Student: The target is a Tox-ART-HYD1 domain-containing protein from Blattoidea, possibly just one domain of it. Its sequence: MVMLYHYTSSDGCFGIISEGFIRSSKDTTRDAMLGQGVYLTSPPPWTDGKKIVMNNWDGQSESVFLDKLDHINYFIAFDSRYLHFVRKASGPRDVWMVPYDIDLDKVPHSIHMRGSNVTVAESLGYL

The starting 63-residue minibinder: MIKKLRFSFKTMAEIDKFYDGVEEKVDYIPSLAISYDRERKELILDVAVDEDDVEDVVDVFNQ

Modelled complex:
Amino acid sequence: MVMLYHYTSSDGCFGIISEGFIRSSKDTTRDAMLGQGVYLTSPPPWTDGKKIVMNNWDGQSESVFLDKLDHINYFIAFDSRYLHFVRKASGPRDVWMVPYDIDLDKVPHSIHMRGSNVTVAESLGYL
Amino acid sequence: MIKKLRFSFKTMAEIDKFYDGVEEKVDYIPSLAISYDRERKELILDVAVDEDDVEDVVDVFNQ
């Protein structure tokens, strides 16, 4: 069992929770590592934000970090045992993917603000 | 002792503003869980904090 996270912005979070889906990426030309799907990562929310951003966006510059910091303020957490056909990319980045839109009404999950709290693991343990 | 509080909001911007206010007053926030009531079109935030911080969190909400 591995806990997997989809990090997102405030606007992204609202789109997800109001629709009830995490939609797959439609632009496979920029990220062809595992193809089209919903991308996830295993670094937990108490991980330093710079590390999460650098893992999720391959740019490594200070401007990329500052631009993307707002994109990890929220997250959806999953227990990988309930994600059918989840795949992990080989290589140094922590990248996982499912090849379908995730229906939040059918997959156990929880949704949180990333914040500075160090005990988010307690809230994730209910999965 | 950790206490769980539940607040409702109309927009994510209200949640973001609430969080900014809480962060100014509370150093340790064990949990901030979000859900959406689709029928009422309301955002629900479940906050877990130390009982000593409850009054500050409620005060921020009521600002």

Where does it sit?

Tutor: Against the target helix bearing S10, F14 and I17, nearby Y74, and the strand from I111 to M113. Every structure and outcome here is a computed prediction, with no binding measurements behind it.

Student: Binder P30 grazes target N117 and T119, while binder I34 packs against target I17, Y74 and M113 and pairs backbones with I111. Is P30A/I34L predicted to be better, worse or a tie?

Tutor: Better, so it becomes the parent sequence. A30 makes only glancing contacts. L34 keeps the backbone bond and packs against target I17, Y74 and I111. Leucine may fit this hydrophobic patch better, but either substitution could be responsible.

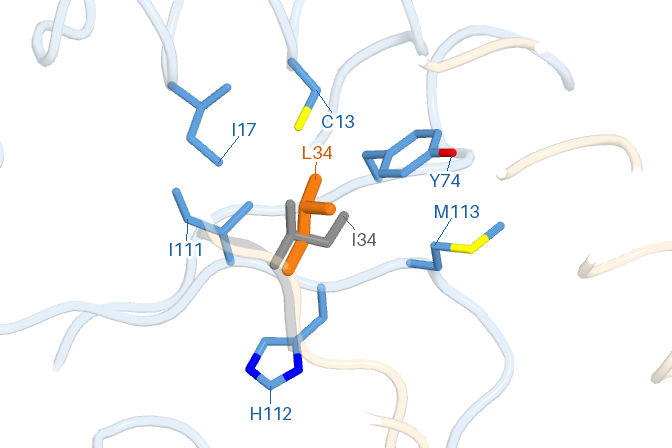
I34L near target I17, Y74 and I111, with the old side chain gray, the new one orange and target residues blue. Throughout, dashed lines are the polar contacts of just the one model drawn; the discussion ignores those that don't recur across predictions.

Student: Binder Y28 rests on target N117, and binder S31 brushes target H112 and S116. Should I expect Y28V/S31Y to change binding?

Tutor: Yes, predicted binding is much worse. V28 meets target V120, and Y31 meets target M113 and N117. Binder L32 loses its packing and backbone bond with target M113, a plausible cost.

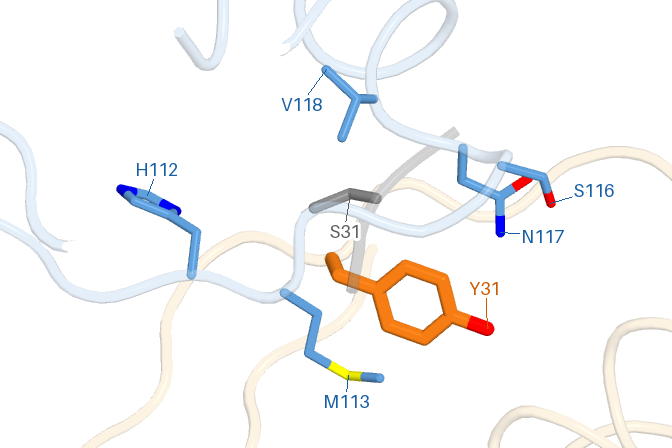
S31Y near target H112, M113 and N117.

Student: Binder D16 hydrogen-bonds to target S10 and Y74. Does D16E/S31Y make the binder less effective?

Tutor: Far less, in the prediction. E16 keeps both bonds, but Y31 only skims the target, and binder M12 and L45 lose packing on target S10 and M113, respectively. The longer acid may nudge the binder's helix out of place.

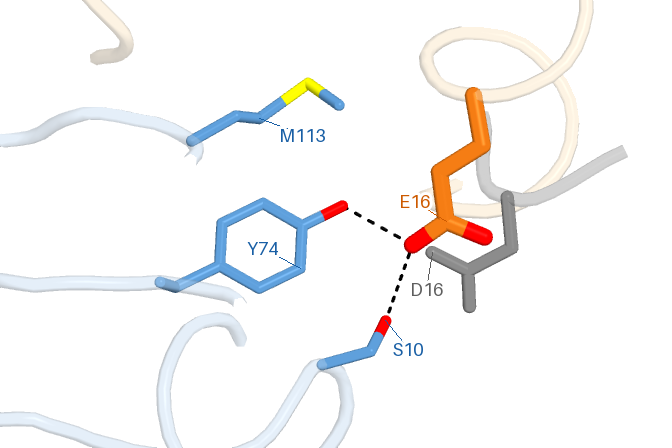
D16E beside target S10 and Y74.

Student: Binder Y36 lies against target F14, I17 and S18. I claim D16S/Y36D beats the parent sequence. Agree?

Tutor: Disagree; it is predicted to be far worse, with no reliable placement. Serine may be too short for D16's bonds, and aspartate would put charge against a hydrophobic surface.

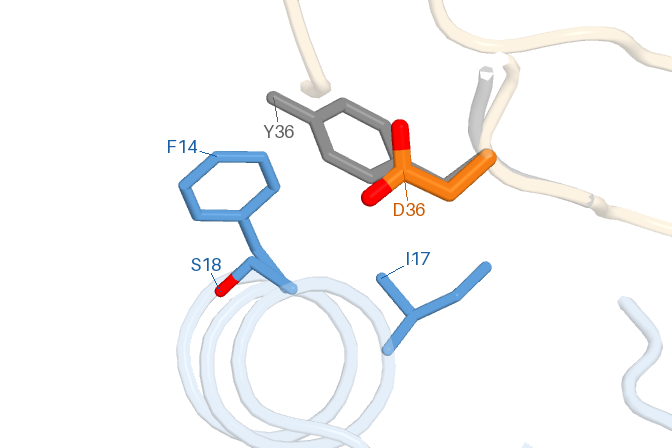
Y36D overlaid on the parent pose, near target F14, I17 and S18.

Student: Binder I15 packs against target M113. How would you tag I15F/Y36F?

Tutor: Worse, as modelled. F15 adds target V118, while F36 keeps its predecessor's packing and gains backbone bonds to target A121 and S123. The pose changes, however, so these contacts don't simply add to the old interface.

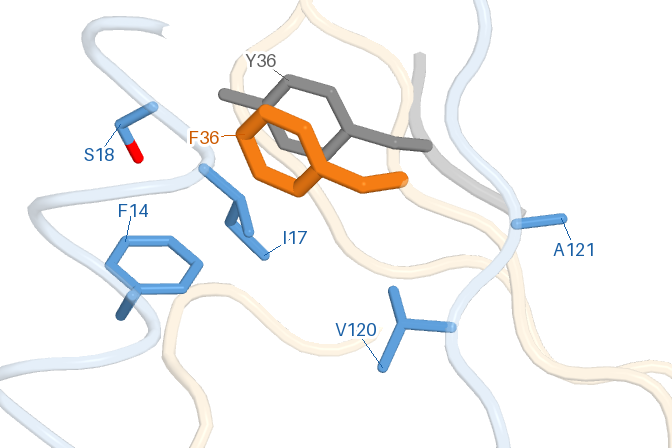
Y36F near target F14, I17 and A121, with the old binder overlaid on the new pose.

Student: Should I expect S31Y alone, replacing that lightly touching serine, to leave binding intact?

Tutor: No, predicted binding worsens. Y31 merely grazes target S116, N117 and L124, and binder L45 loses target M113. The ring apparently finds no snug place on this loop. The decline is smaller than with Y28V or D16E alongside, suggesting each added a cost.

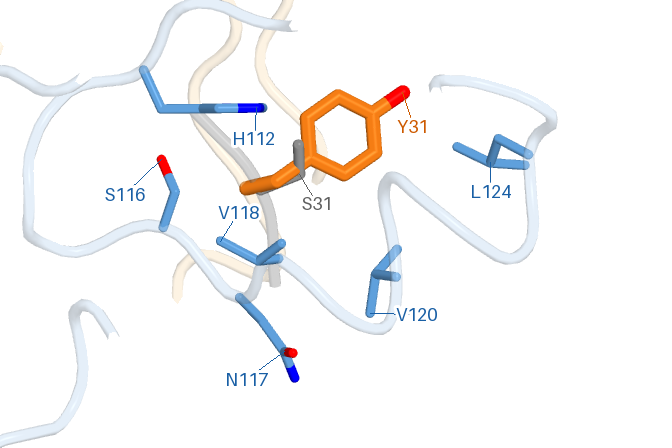
S31Y near target S116, N117 and L124.

Student: Binder S35 just brushes target I17. Does D16A/S35Q, which also replaces the hydrogen-bonding aspartate, weaken the binder?

Tutor: Greatly, by prediction, and no convincing pose emerges. Alanine cannot form side-chain hydrogen bonds to target S10 and Y74, a likely cause, though S35Q may contribute.

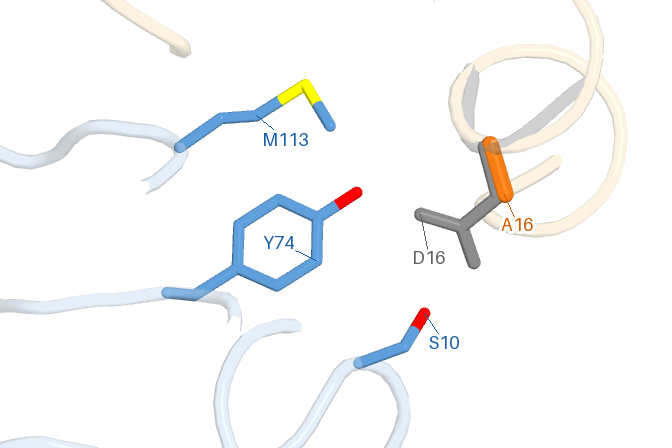
D16A overlaid on the parent pose, near target S10 and Y74.

Student: Binder A33 lightly touches target I111 and H112. My claim is that A33K binds better.

Tutor: I disagree; it is predicted to be about equal and isn't kept. K33 leans on target H112, and binder Y28 gains target T119, apparently to little effect.

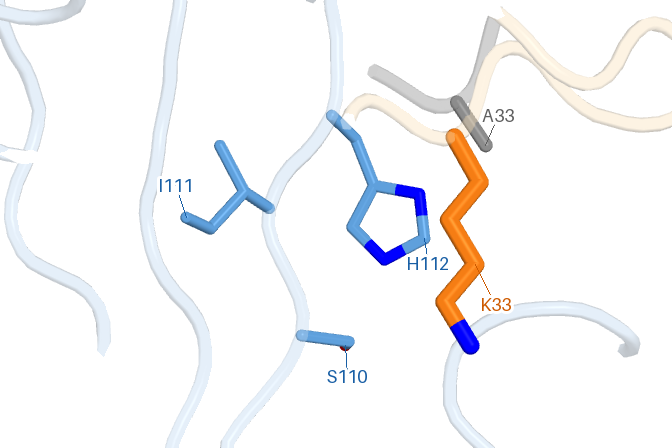
A33K beside target I111 and H112.

Student: Binder Y19 packs against target M113, while binder E23 has no consistent partner. Better, worse or tie for Y19A/E23A/S31Y?

Tutor: Predicted worse. A19 and Y31 both touch target M113, A23 stays free, and binder L45 loses target M113. S31Y alone fares similarly, so the alanines have no clear cost of their own.

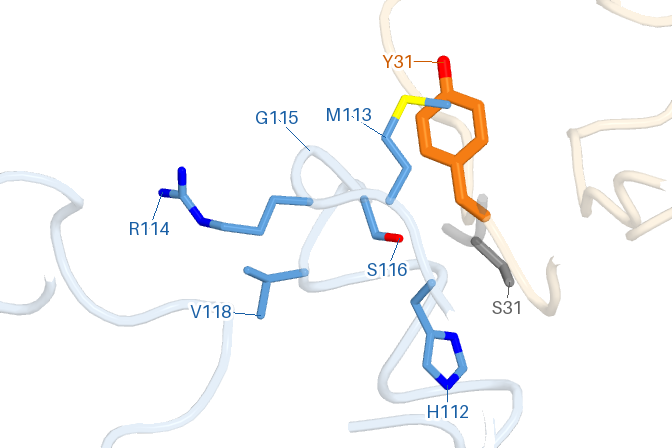
S31Y near target H112, M113 and R114.

Student: Binder L34 sits among target I17, Y74 and I111. Should I expect L34H to change binding?

Tutor: Yes, the prediction is much worse, with no dependable pose. This substitution stands alone, and a polar ring probably suits that hydrophobic patch poorly.

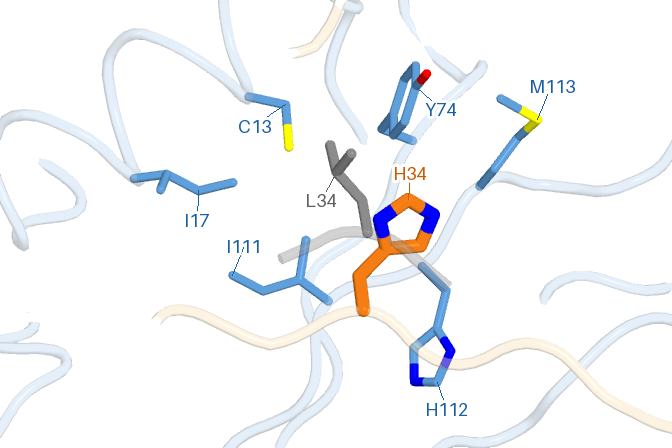
L34H near target I17, Y74 and I111.

Student: Binder I29 has a backbone bond to target N117, binder S31 still makes only glancing contacts, and binder L32 packs and pairs backbones with target M113. Is I29L/S31Y/L32P less effective?

Tutor: No, it is predicted to be more effective and becomes the parent sequence. L29 lets go, while P32 keeps both interactions with target M113. Y31 now packs against target P45, W46, F75, H112 and R114, hydrogen-bonding to the backbones of P45 and W46. Proline restricts the backbone and may steer the tyrosine into this pocket, though I29L could also matter.

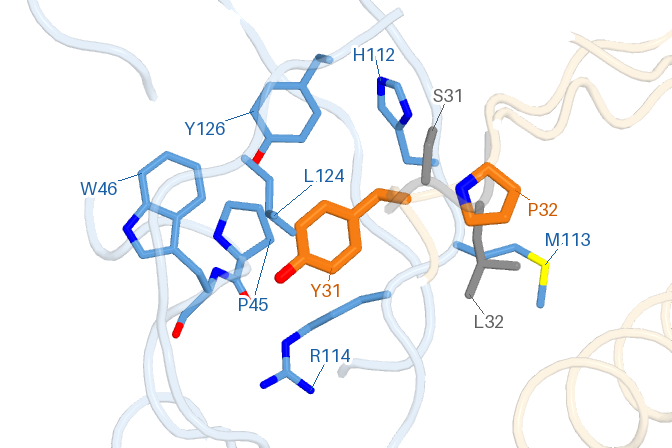
S31Y/L32P near target P45, W46, H112 and M113.

Student: Binder E23 now hydrogen-bonds to target N117, and binder P32 holds target M113. I claim E23Q/P32T improves on that.

Tutor: Disagree; predicted binding is far worse. Q23 only grazes target G115. T32 bonds to target H112, M113 and S116, but binder Y31 loses its bonds to target P45 and W46. That fits proline positioning the tyrosine, although E23Q shares the suspicion.

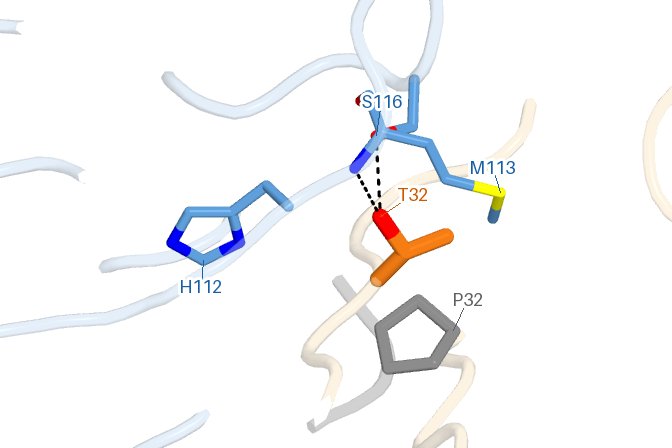
P32T beside target H112, M113 and S116.

Student: Binder Y28 now packs against target L124. What tag does Y28H get?

Tutor: A predicted tie, so the parent sequence stays. H28 just brushes target N117, and binder Y36 loses target F14. Neither lost contact seems essential.

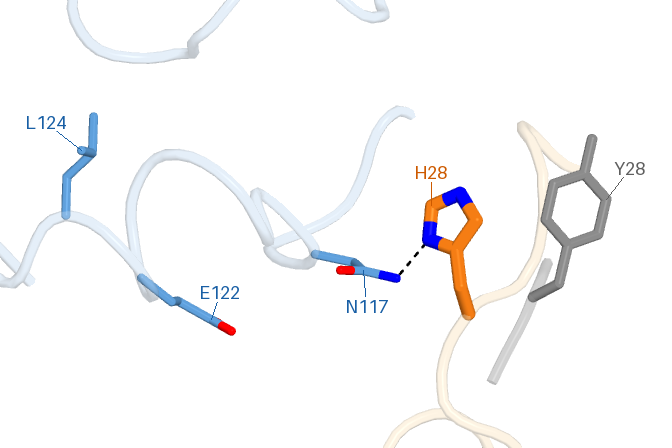
Y28H near target N117 and L124.

Student: Binder R40 has no lasting target contact. Should I expect R40K to change binding?

Tutor: No, the prediction is about the same, and it isn't kept. K40 also makes no steady contact and preserves the positive charge.

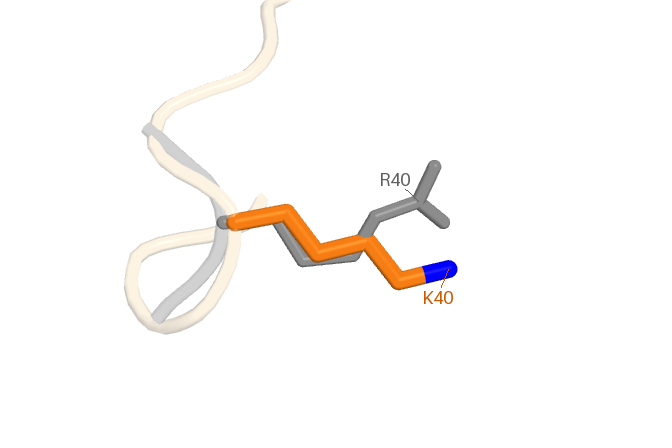
R40K, with no target residue close enough to draw.

Student: Does Y28V alone, replacing the ring on target L124, make the binder less effective?

Tutor: No, it is predicted to be more effective and is carried forward. V28 has no stable partner, but binder A30 packs against target L127, and binder Y31 gains backbone bonds to target G125 and L127. Binder Y19 loses contacts with target R114 and G115, and Y31 its backbone bond to target H112. The smaller side chain may let the target's tail settle against the remodelled loop, which the earlier Y28V variant lacked.

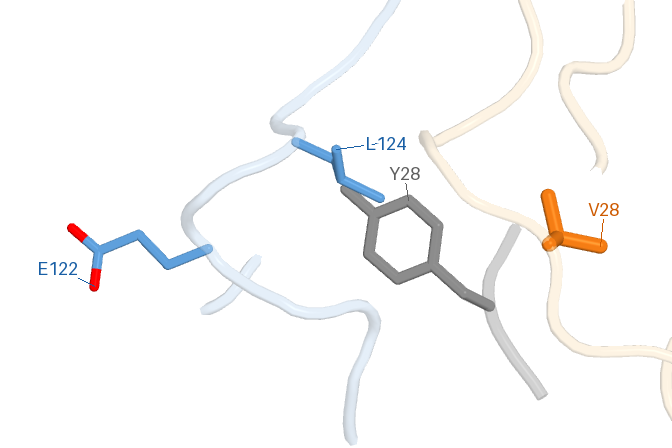
Y28V near target E122 and L124.

Student: Binder D16 still bonds to target S10 and Y74, L34 fills its hydrophobic patch, and S35 grazes target I17. I claim D16E/L34A/S35T binds better.

Tutor: Disagree; it is predicted to be far worse, with no trustworthy placement. Alanine probably underfills the patch and glutamate may fit poorly, but the three effects can't be separated.

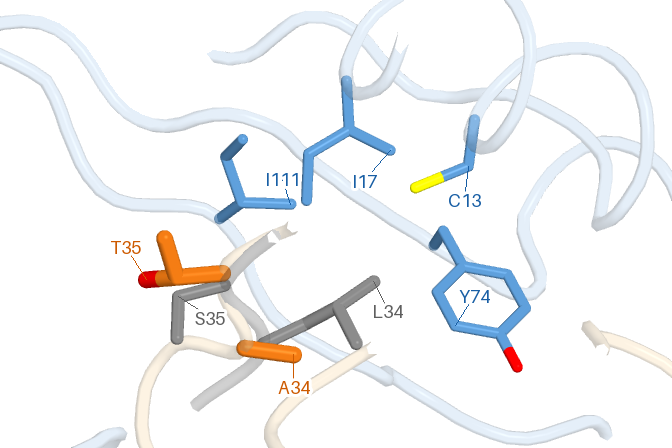
L34A/S35T overlaid on the parent pose, near target I17, Y74 and I111.

Student: Which design comes out best?

Tutor: Y28V/I29L/P30A/S31Y/L32P/I34L, predicted to be far better than the start, with a confidently modelled interface: MIKKLRFSFKTMAEIDKFYDGVEEKVDVLAYPALSYDRERKELILDVAVDEDDVEDVVDVFNQ

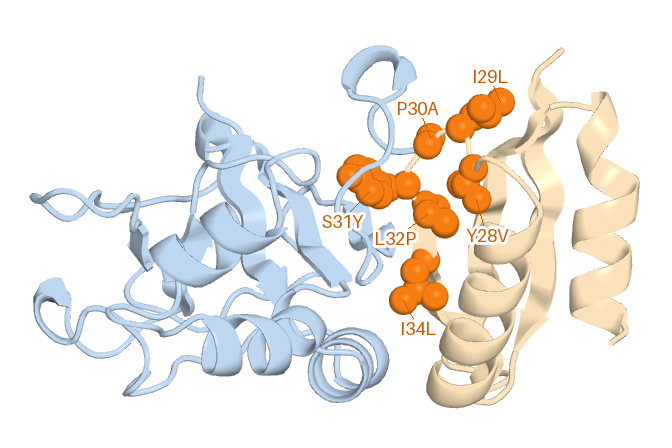
The final complex, with the target pale blue, the binder pale orange and side chains differing from the start as orange spheres.

Student: What does this target want from a binder?

Tutor: The predictions favor hydrophobic coverage: binder L34 against target I17, Y74 and I111, with binder M12, I15, Y19, Y36 and L43 covering target F14, I17 and M113. They favor aspartate at binder 16 for target S10 and Y74, although it was never changed alone. Binder R38 forms a salt bridge with target D105, but goes untested.

In the binder's loop, they favor Y31 reaching target P45 and W46, accompanied by L29 and P32, with the smaller V28 leaving room for the target's tail. They disfavor histidine at 34, Y31 in the unremodelled loop, and the combinations that shrink 34, put charge at 36 or replace D16 or P32.